An aspartate on a helix of the target, a toxin-like protein from Halobacteria, stands out in this site: the starting nanobody's CDR2 loop both hydrogen-bonds to it and rests an aromatic ring against it.

Target sequence: MAGSDDWDWAFSDPAKREYERLQRHEQERIVSKLDEIVTDQWREPTDYLEPLTGVPHSKLRIGAFRLGCEADHDDRLLWVYTIEKRSGAYKPGDD

Starting nanobody: EVQLVESGGGVVQPGGSLRLSCAASGFDIRFHAMYWYRQAAGIERELIAAIYVSGSTKYVDSVKGRFTISRDNSENTMYLQMNSLRAEDTGLYYCARRAVGNRGTDGSGNLIWGQGTLVTVSS

Here is the predicted structure of the unmutated complex.
């Protein structure tokens, strides 16, 4: 087993800053789900994602949060670039 | 710059224990899965343990129950506690992290390695 064959995930700097503003139980829920997704032997990370029309980006729902993600299959990396609360100040077209 | 420095290796008798350390600098280990690998002479490096951002862990069968991976986020350091050591555990031990960019532009899938620390189990 080569370690680089497993999926991994990472926050962008903006997402890291959003994450650090959250309450501890929210932080734990987010990272626990991301770890679950990248270690799931039955499903690929993209099976958890909701693709967005007309863009190469996807959304991942975790509780009250929606994470903007991009899956890189060549590097087996799930990139998390935004964290947004679903009920907050969302722009038209989020649905 | 990202650096990983392993320490704690040494010579120990079968059945003994060692604790390895991996001191990280240039990044915050809270945000990265971290790995221990080992390399016996003439063999490719093999993954033996992982600790993920949530604190969950994974081990290969040959070390499960004997080795424990952990971290101390305040010291930015990962550890490997090795108990009940056997001759086949002899090798060079490395810590590693995946090379990733802050915005995915450097996402090569390669690993960033430390220099390694030598563990010798012999009577």
């Amino acid at each position: 087993m080569a370690g680089s064959d497993d999926w991994d995930w990472a926050f962008s700097d903006p997402a890291k800053r959003e994450y650090e503003r959250l309450q501890r139980h929210e932080q734990e829920r987010i990272v626990s789900k991301l770890d679950e997704i990248v270690t799931d032997q039955w499903r690929e990370p993209t099976d958890y994602l909701e693709p967005l029309t007309g863009v190469p980006h996807s959304k991942l729902r975790i509780g009250a949060f929606r994470l903007g993600c991009e899956a890189d299959h060549d590097d087996r990396l799930l990139w998390v670039y935004t964290i947004e609360k679903r009920s907050g100040a969302y722009k038209p077209g989020d649905d | 710059e990202v650096q990983l420095v392993e320490s704690g290796g040494g010579v120990v008798q079968p059945g003994g224990s060692l604790r390895l350390s991996c001191a990280a600098s240039g990044f915050d280990i809270r945000f990265h899965a971290m790995y221990w690998y080992r390399q016996a002479a003439g063999i490719e490096r093999e993954l033996i343990a992982a600790i993920y951002v949530s604190g969950s862990t994974k081990y290969v069968d040959s070390v499960k129950g004997r080795f424990t991976i952990s971290r101390d986020n305040s010291e930015n350091t990962m550890y490997l506690q090795m108990n009940s050591l056997r001759a086949e555990d002899t090798g060079l031990y490395y810590c590693a992290r995946r090379a990733v960019g802050n915005r995915g532009t450097d996402g090569s899938g390669n690993l960033i390695w430390g220099q390694g620390t030598l563990v010798t189990v012999s009577s």

Every structure here is predicted, and every binding outcome is computed from those structures, not measured. Numbering runs sequentially along each chain and follows no antibody scheme.

That aspartate is target Asp35. While CDR2 covers it, CDR1 meets the helix around target Tyr19, and CDR3 reaches the strands carrying target Asp8 and Leu77. Each round makes one swap in the reference, the best design so far.

## Round 1: S54Y

Taken alone, the S54Y variant is predicted to bind far less tightly than the reference. In CDR2, Ser54 nestles against target Val31 and Ser32 and hydrogen-bonds to Asp35. Tyrosine yields no reliable pose, probably because its ring cannot fit so close to the helix.

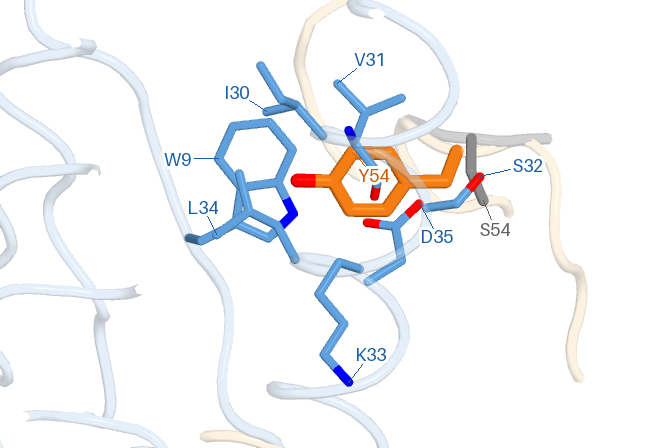
S54Y laid onto the reference pose, with the old side chain gray, the new one orange, and target residues including Val31, Ser32 and Asp35 blue. Each close-up shows one of several predicted models, with close polar atoms joined by dashes; the text follows the consensus of the predictions, so the two can differ.

## Round 2: G109N

The modeled complex suggests that G109N makes little difference to binding. Gly109 in CDR3 grazes target Ser4 and Asp75, whereas asparagine rests against Ser4. Binder Val100 gains contact with target Ala10, but binder Arg98 loses its hydrogen bond to the Ser4 backbone. These changes may cancel, and the swap is not kept.

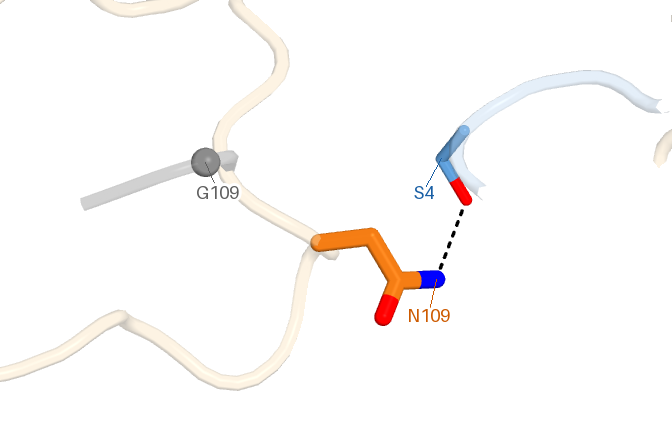
G109N beside target Ser4, with the old binder laid onto the new pose.

## Round 3: Y52P

With Y52P in place, the binder is expected to fall far short of the reference. Tyr52 in CDR2 lies against target Asp35 and Thr39, and the proline variant cannot be placed with confidence. Proline removes the aromatic surface and may also distort the loop.

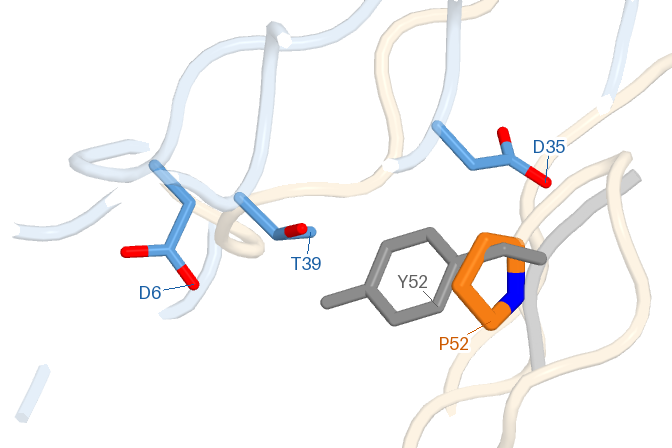
Y52P overlaid on the reference pose near target Asp6, Asp35 and Thr39.

## Round 4: N102M

N102M leaves predicted binding about unchanged. Asn102 in CDR3 hydrogen-bonds to target Asp13, while methionine finds no lasting partner. That bond therefore seems dispensable, as can happen when water satisfies a polar group equally well. The reference keeps asparagine.

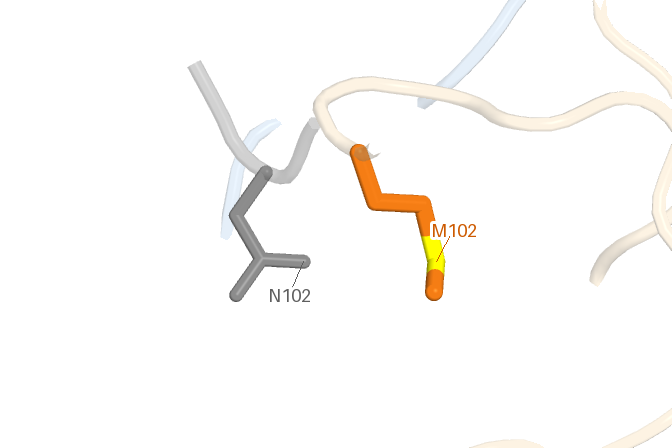
N102M, with the old binder laid onto the new pose and no target residue close enough to draw.

## Round 5: Y52N

On its own, Y52N is predicted to make binding much weaker. The complex becomes uncertain once the ring covering target Asp35 and Thr39 is gone. Asparagine can form hydrogen bonds, but its short amide apparently cannot replace that broad packing surface.

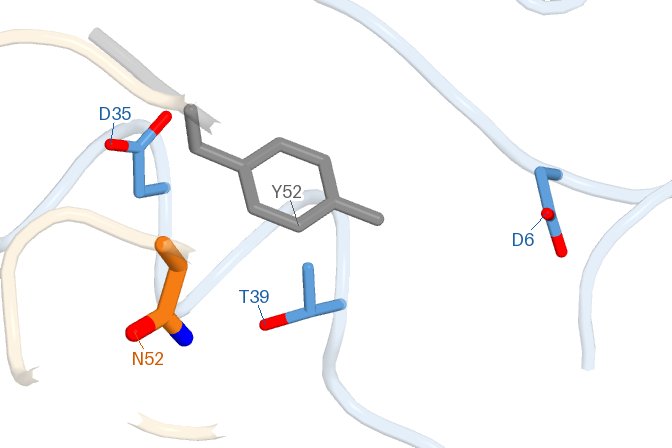
Y52N with target Asp6, Asp35 and Thr39.

## Round 6: G104Y

The model suggests that G104Y loosens binding relative to the reference. Gly104 in CDR3 only brushes target Trp79, and tyrosine makes similarly faint contact with target Asp75. These contacts do not explain the loss, though the loop may need glycine's flexibility.

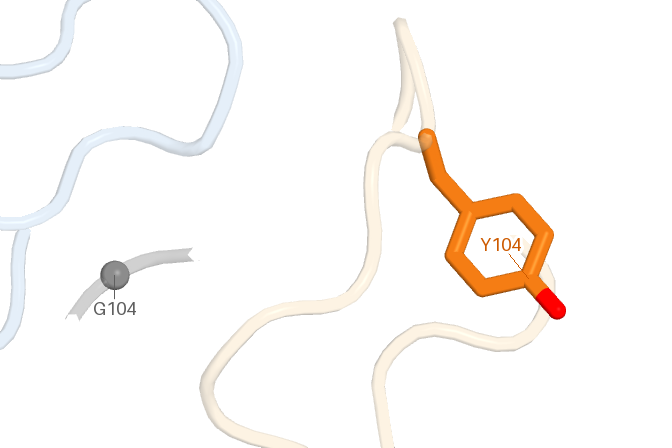
G104Y, with the old binder laid onto the new pose and no target residue within drawing range.

## Round 7: V53F

Carrying V53F, the binder greatly underperforms the reference in the prediction. Val53 in CDR2 fits against target Trp9 and Val31 and makes a backbone hydrogen bond to Asp35. Phenylalanine is also hydrophobic, yet gives no dependable pose, which suggests that space here is limited.

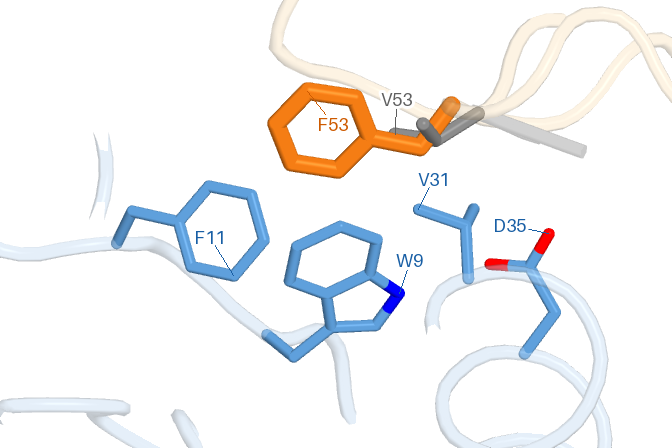
V53F among target Trp9, Phe11, Val31 and Asp35.

## Round 8: R98T

R98T sharply weakens predicted binding. Arg98 in CDR3 hydrogen-bonds to the backbone of target Ser4, Asp6 and Asp75 while lying along Asp8. The threonine variant has no convincing placement, and its side chain is probably too short to bridge those separate loops.

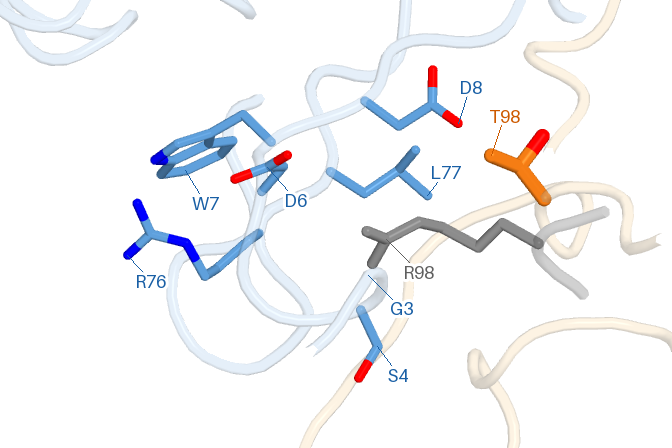
R98T laid onto the reference pose near target Ser4, Asp6, Asp8 and Leu77.

## Round 9: N102W

Taken alone, the N102W variant is expected to bind far less tightly than the reference. Replacing the partner of target Asp13 with tryptophan leaves the docking unresolved. Since methionine gives up the same hydrogen bond at little cost, the bulky, rigid ring is the likelier problem.

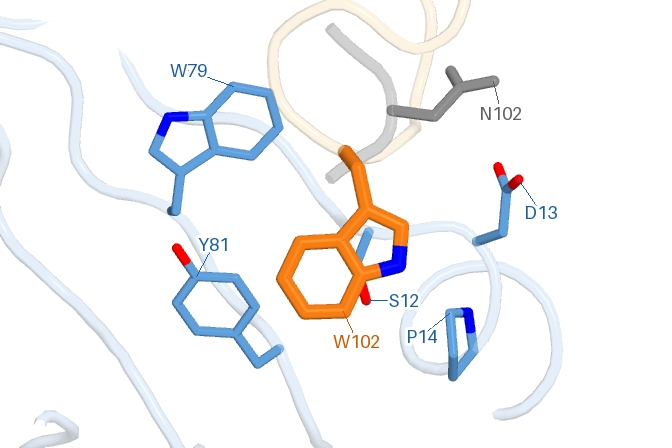
N102W with target Asp13, Pro14, Trp79 and Tyr81.

## Round 10: Y52W

The modeled complex points to looser binding with Y52W. Tryptophan covers target Asp35 and Thr39 as tyrosine does, so the contacts alone do not explain the drop. It costs less than proline or asparagine, suggesting that an aromatic ring helps and that tyrosine's fits best.

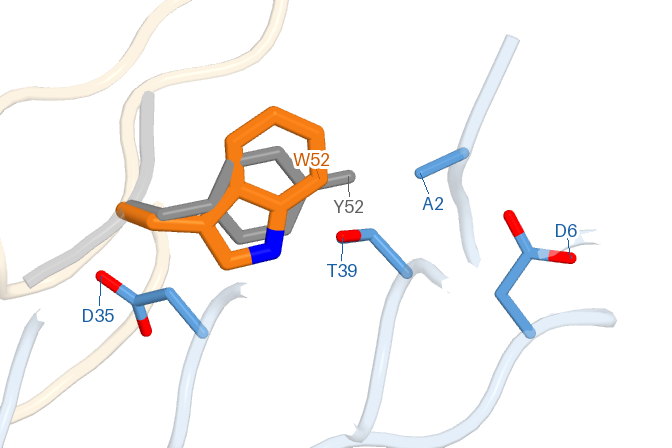
Y52W with target Ala2, Asp6, Asp35 and Thr39.

## Round 11: N102Y

With N102Y in place, the binder is predicted to trail the reference by a wide margin. Asparagine reaches target Asp13, but tyrosine produces no trustworthy complex. Together with the tryptophan result, this suggests that the position accepts a flexible chain more readily than a ring.

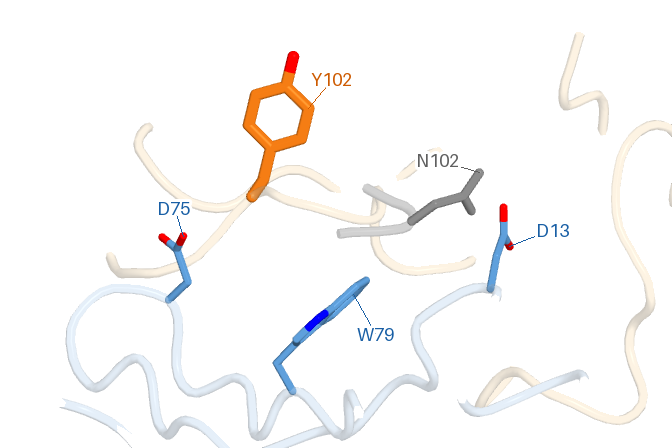
N102Y overlaid on the reference pose near target Asp13, Asp75 and Trp79.

## Round 12: G104F

G104F greatly reduces computed binding. Glycine sits at the edge of target Trp79, and with phenylalanine no clear binding mode emerges. Both rings tried here hurt, consistent with a loop that needs room or flexibility. Why phenylalanine costs more than tyrosine is unclear.

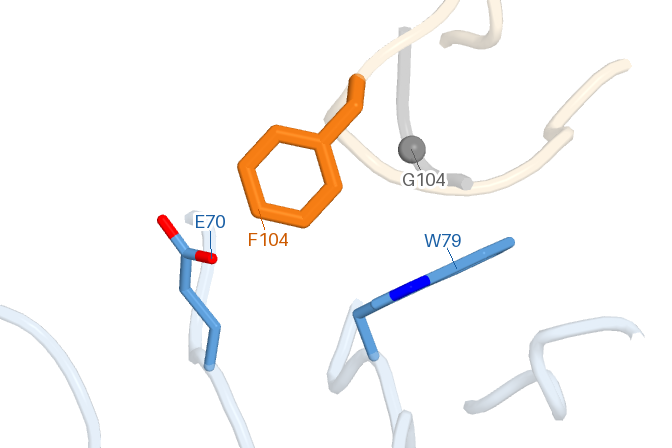
G104F laid onto the reference pose near target Glu70 and Trp79.

## Round 13: S54R

By itself, S54R is expected to make binding far weaker. Arginine might seem a natural partner for target Asp35, but it replaces serine's close packing and hydrogen bonding there, and the pose becomes unreliable. As with tyrosine, size is the probable obstacle, despite the complementary charge.

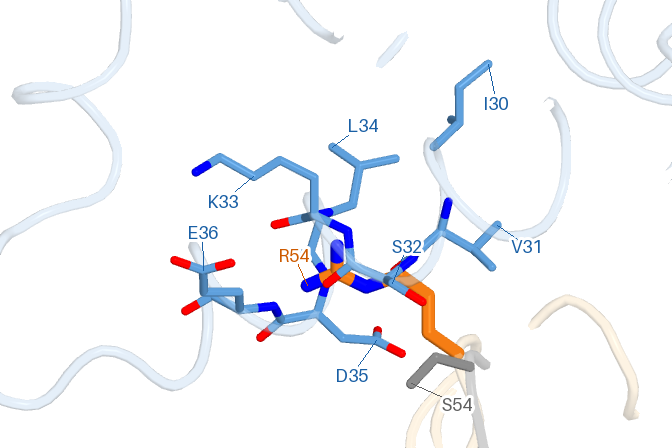
S54R overlaid on the reference pose beside target Val31, Ser32, Asp35 and Glu36.

## Round 14: R30N

The model indicates that R30N loosens binding. Arg30 in CDR1 forms a salt bridge with target Glu20, while the shorter, neutral asparagine holds no steady contact. Binder Arg98 also loses its bond to target Ser4, but that happens in the neutral rounds 2 and 4 too, so the salt bridge is the likelier cause.

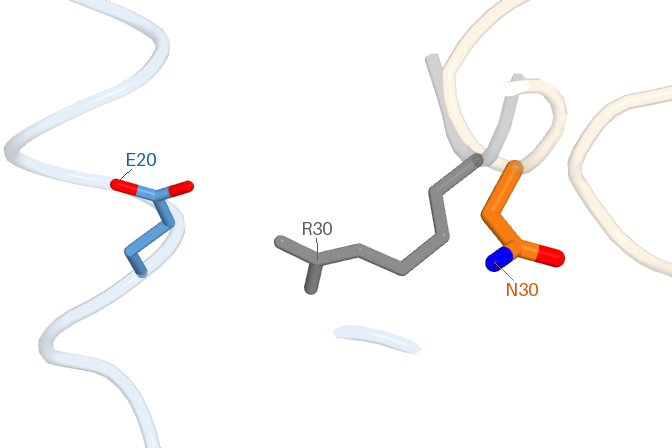
R30N with target Glu20.

## Round 15: R103D

With R103D, the binder falls far below the reference in predicted binding. Arg103 in CDR3 only skims target Trp79, yet the aspartate variant cannot be docked confidently. So slight a contact explains little, but a negative charge may be repelled by this acidic surface.

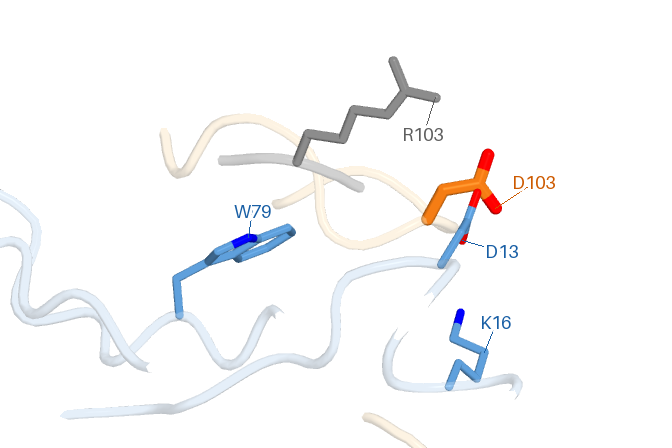
R103D laid onto the reference pose near target Asp13, Lys16 and Trp79.

## Round 16: S108T

S108T leaves computed binding essentially as it is. Ser108 in CDR3 lightly touches target Asp75, and threonine makes a backbone hydrogen bond to it. Binder Arg103 also gains a salt bridge with target Glu70. Added contacts need not bring a net gain, and this swap is not carried forward.

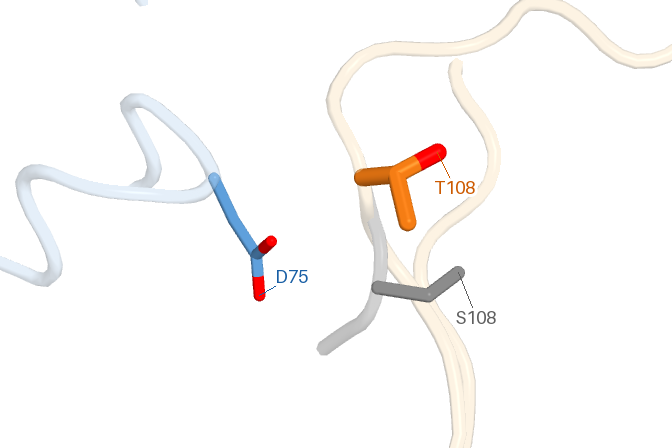
S108T with target Asp75.

## Round 17: S56L

Taken alone, the S56L variant is predicted to bind more tightly than the reference. Ser56 in CDR2 has no consistent target contact, whereas leucine just reaches target Asp35 and Thr39. It may extend the surface that binder Tyr52 covers, although such light contact is only a partial explanation. This variant becomes the reference.

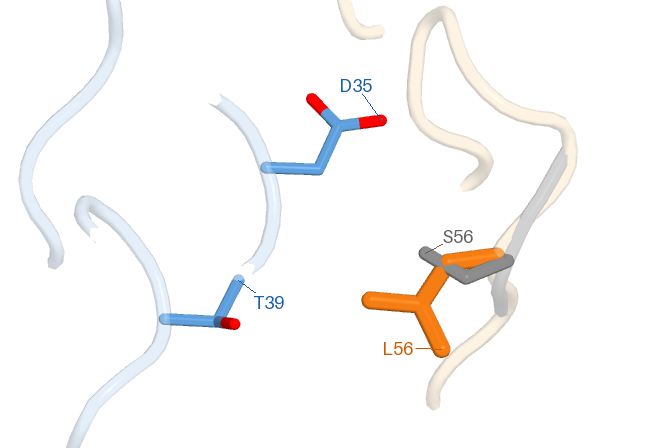
S56L with target Asp35 and Thr39.

## Round 18: R98Q

The modeling suggests that R98Q severely loosens binding versus the new reference. There, Arg98 hydrogen-bonds to the backbone of target Asp6 and Asp75 and lies against Asp8. Glutamine, like threonine, gives no settled pose. Polarity alone seems insufficient without arginine's reach and charge.

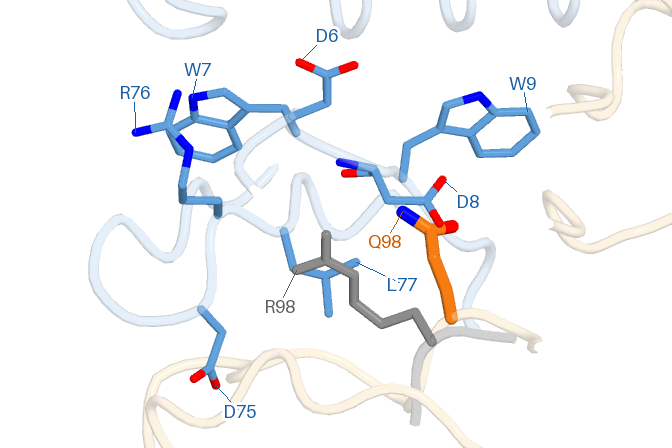
R98Q overlaid on the reference pose near target Asp6, Asp8 and Asp75.

## Round 19: Y35R

With Y35R in place, the binder is predicted to outperform the reference. Binder Tyr35 in CDR1 hydrogen-bonds to target Asp8, and arginine turns that contact into a salt bridge. A positive charge plausibly suits this acidic stretch better than a neutral hydroxyl. The swap is kept alongside S56L.

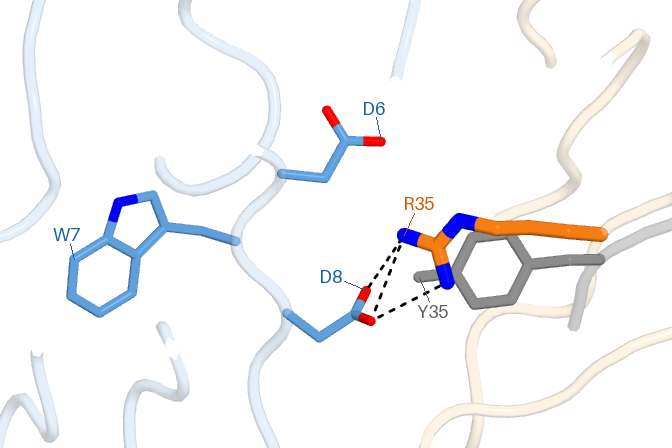
Y35R with target Asp6, Trp7 and Asp8.

## What the predictions favor

The best design carries S56L and Y35R, and its predicted binding is far better than that of the starting nanobody.

Final sequence: EVQLVESGGGVVQPGGSLRLSCAASGFDIRFHAMRWYRQAAGIERELIAAIYVSGLTKYVDSVKGRFTISRDNSENTMYLQMNSLRAEDTGLYYCARRAVGNRGTDGSGNLIWGQGTLVTVSS

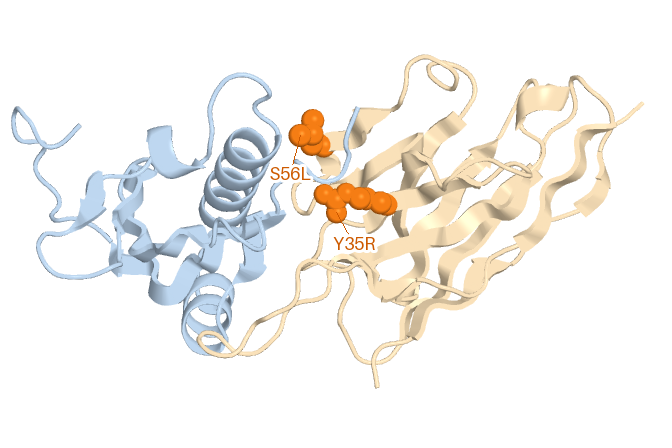
The whole final complex, with the target pale blue, the binder pale orange, and the S56L and Y35R side chains as orange spheres.

The predictions favor arginines facing the target's acidic groups. In the confidently modeled final interface, binder Arg30 pairs with target Glu20, binder Arg35 and Arg98 with target Asp8, and binder Arg103 with target Glu70. Arg98 also ties together the backbones of target Asp6 and Asp75, while Arg103 lies against target Trp79 and Tyr81.

Around target Asp35, they favor a closely fitted CDR2: tyrosine at 52, compact valine at 53, small serine at 54 and leucine at the rim at 56. Binder Phe31 adds hydrophobic packing near target Phe11 and Tyr19, as does binder Val100 on target Leu77 and Trp79, though neither is tested by a swap.

The predictions argue against bulky side chains at binder positions 53 and 54, aromatic rings at 102 and 104, replacing Tyr52, and trading the interface arginines for neutral or acidic residues.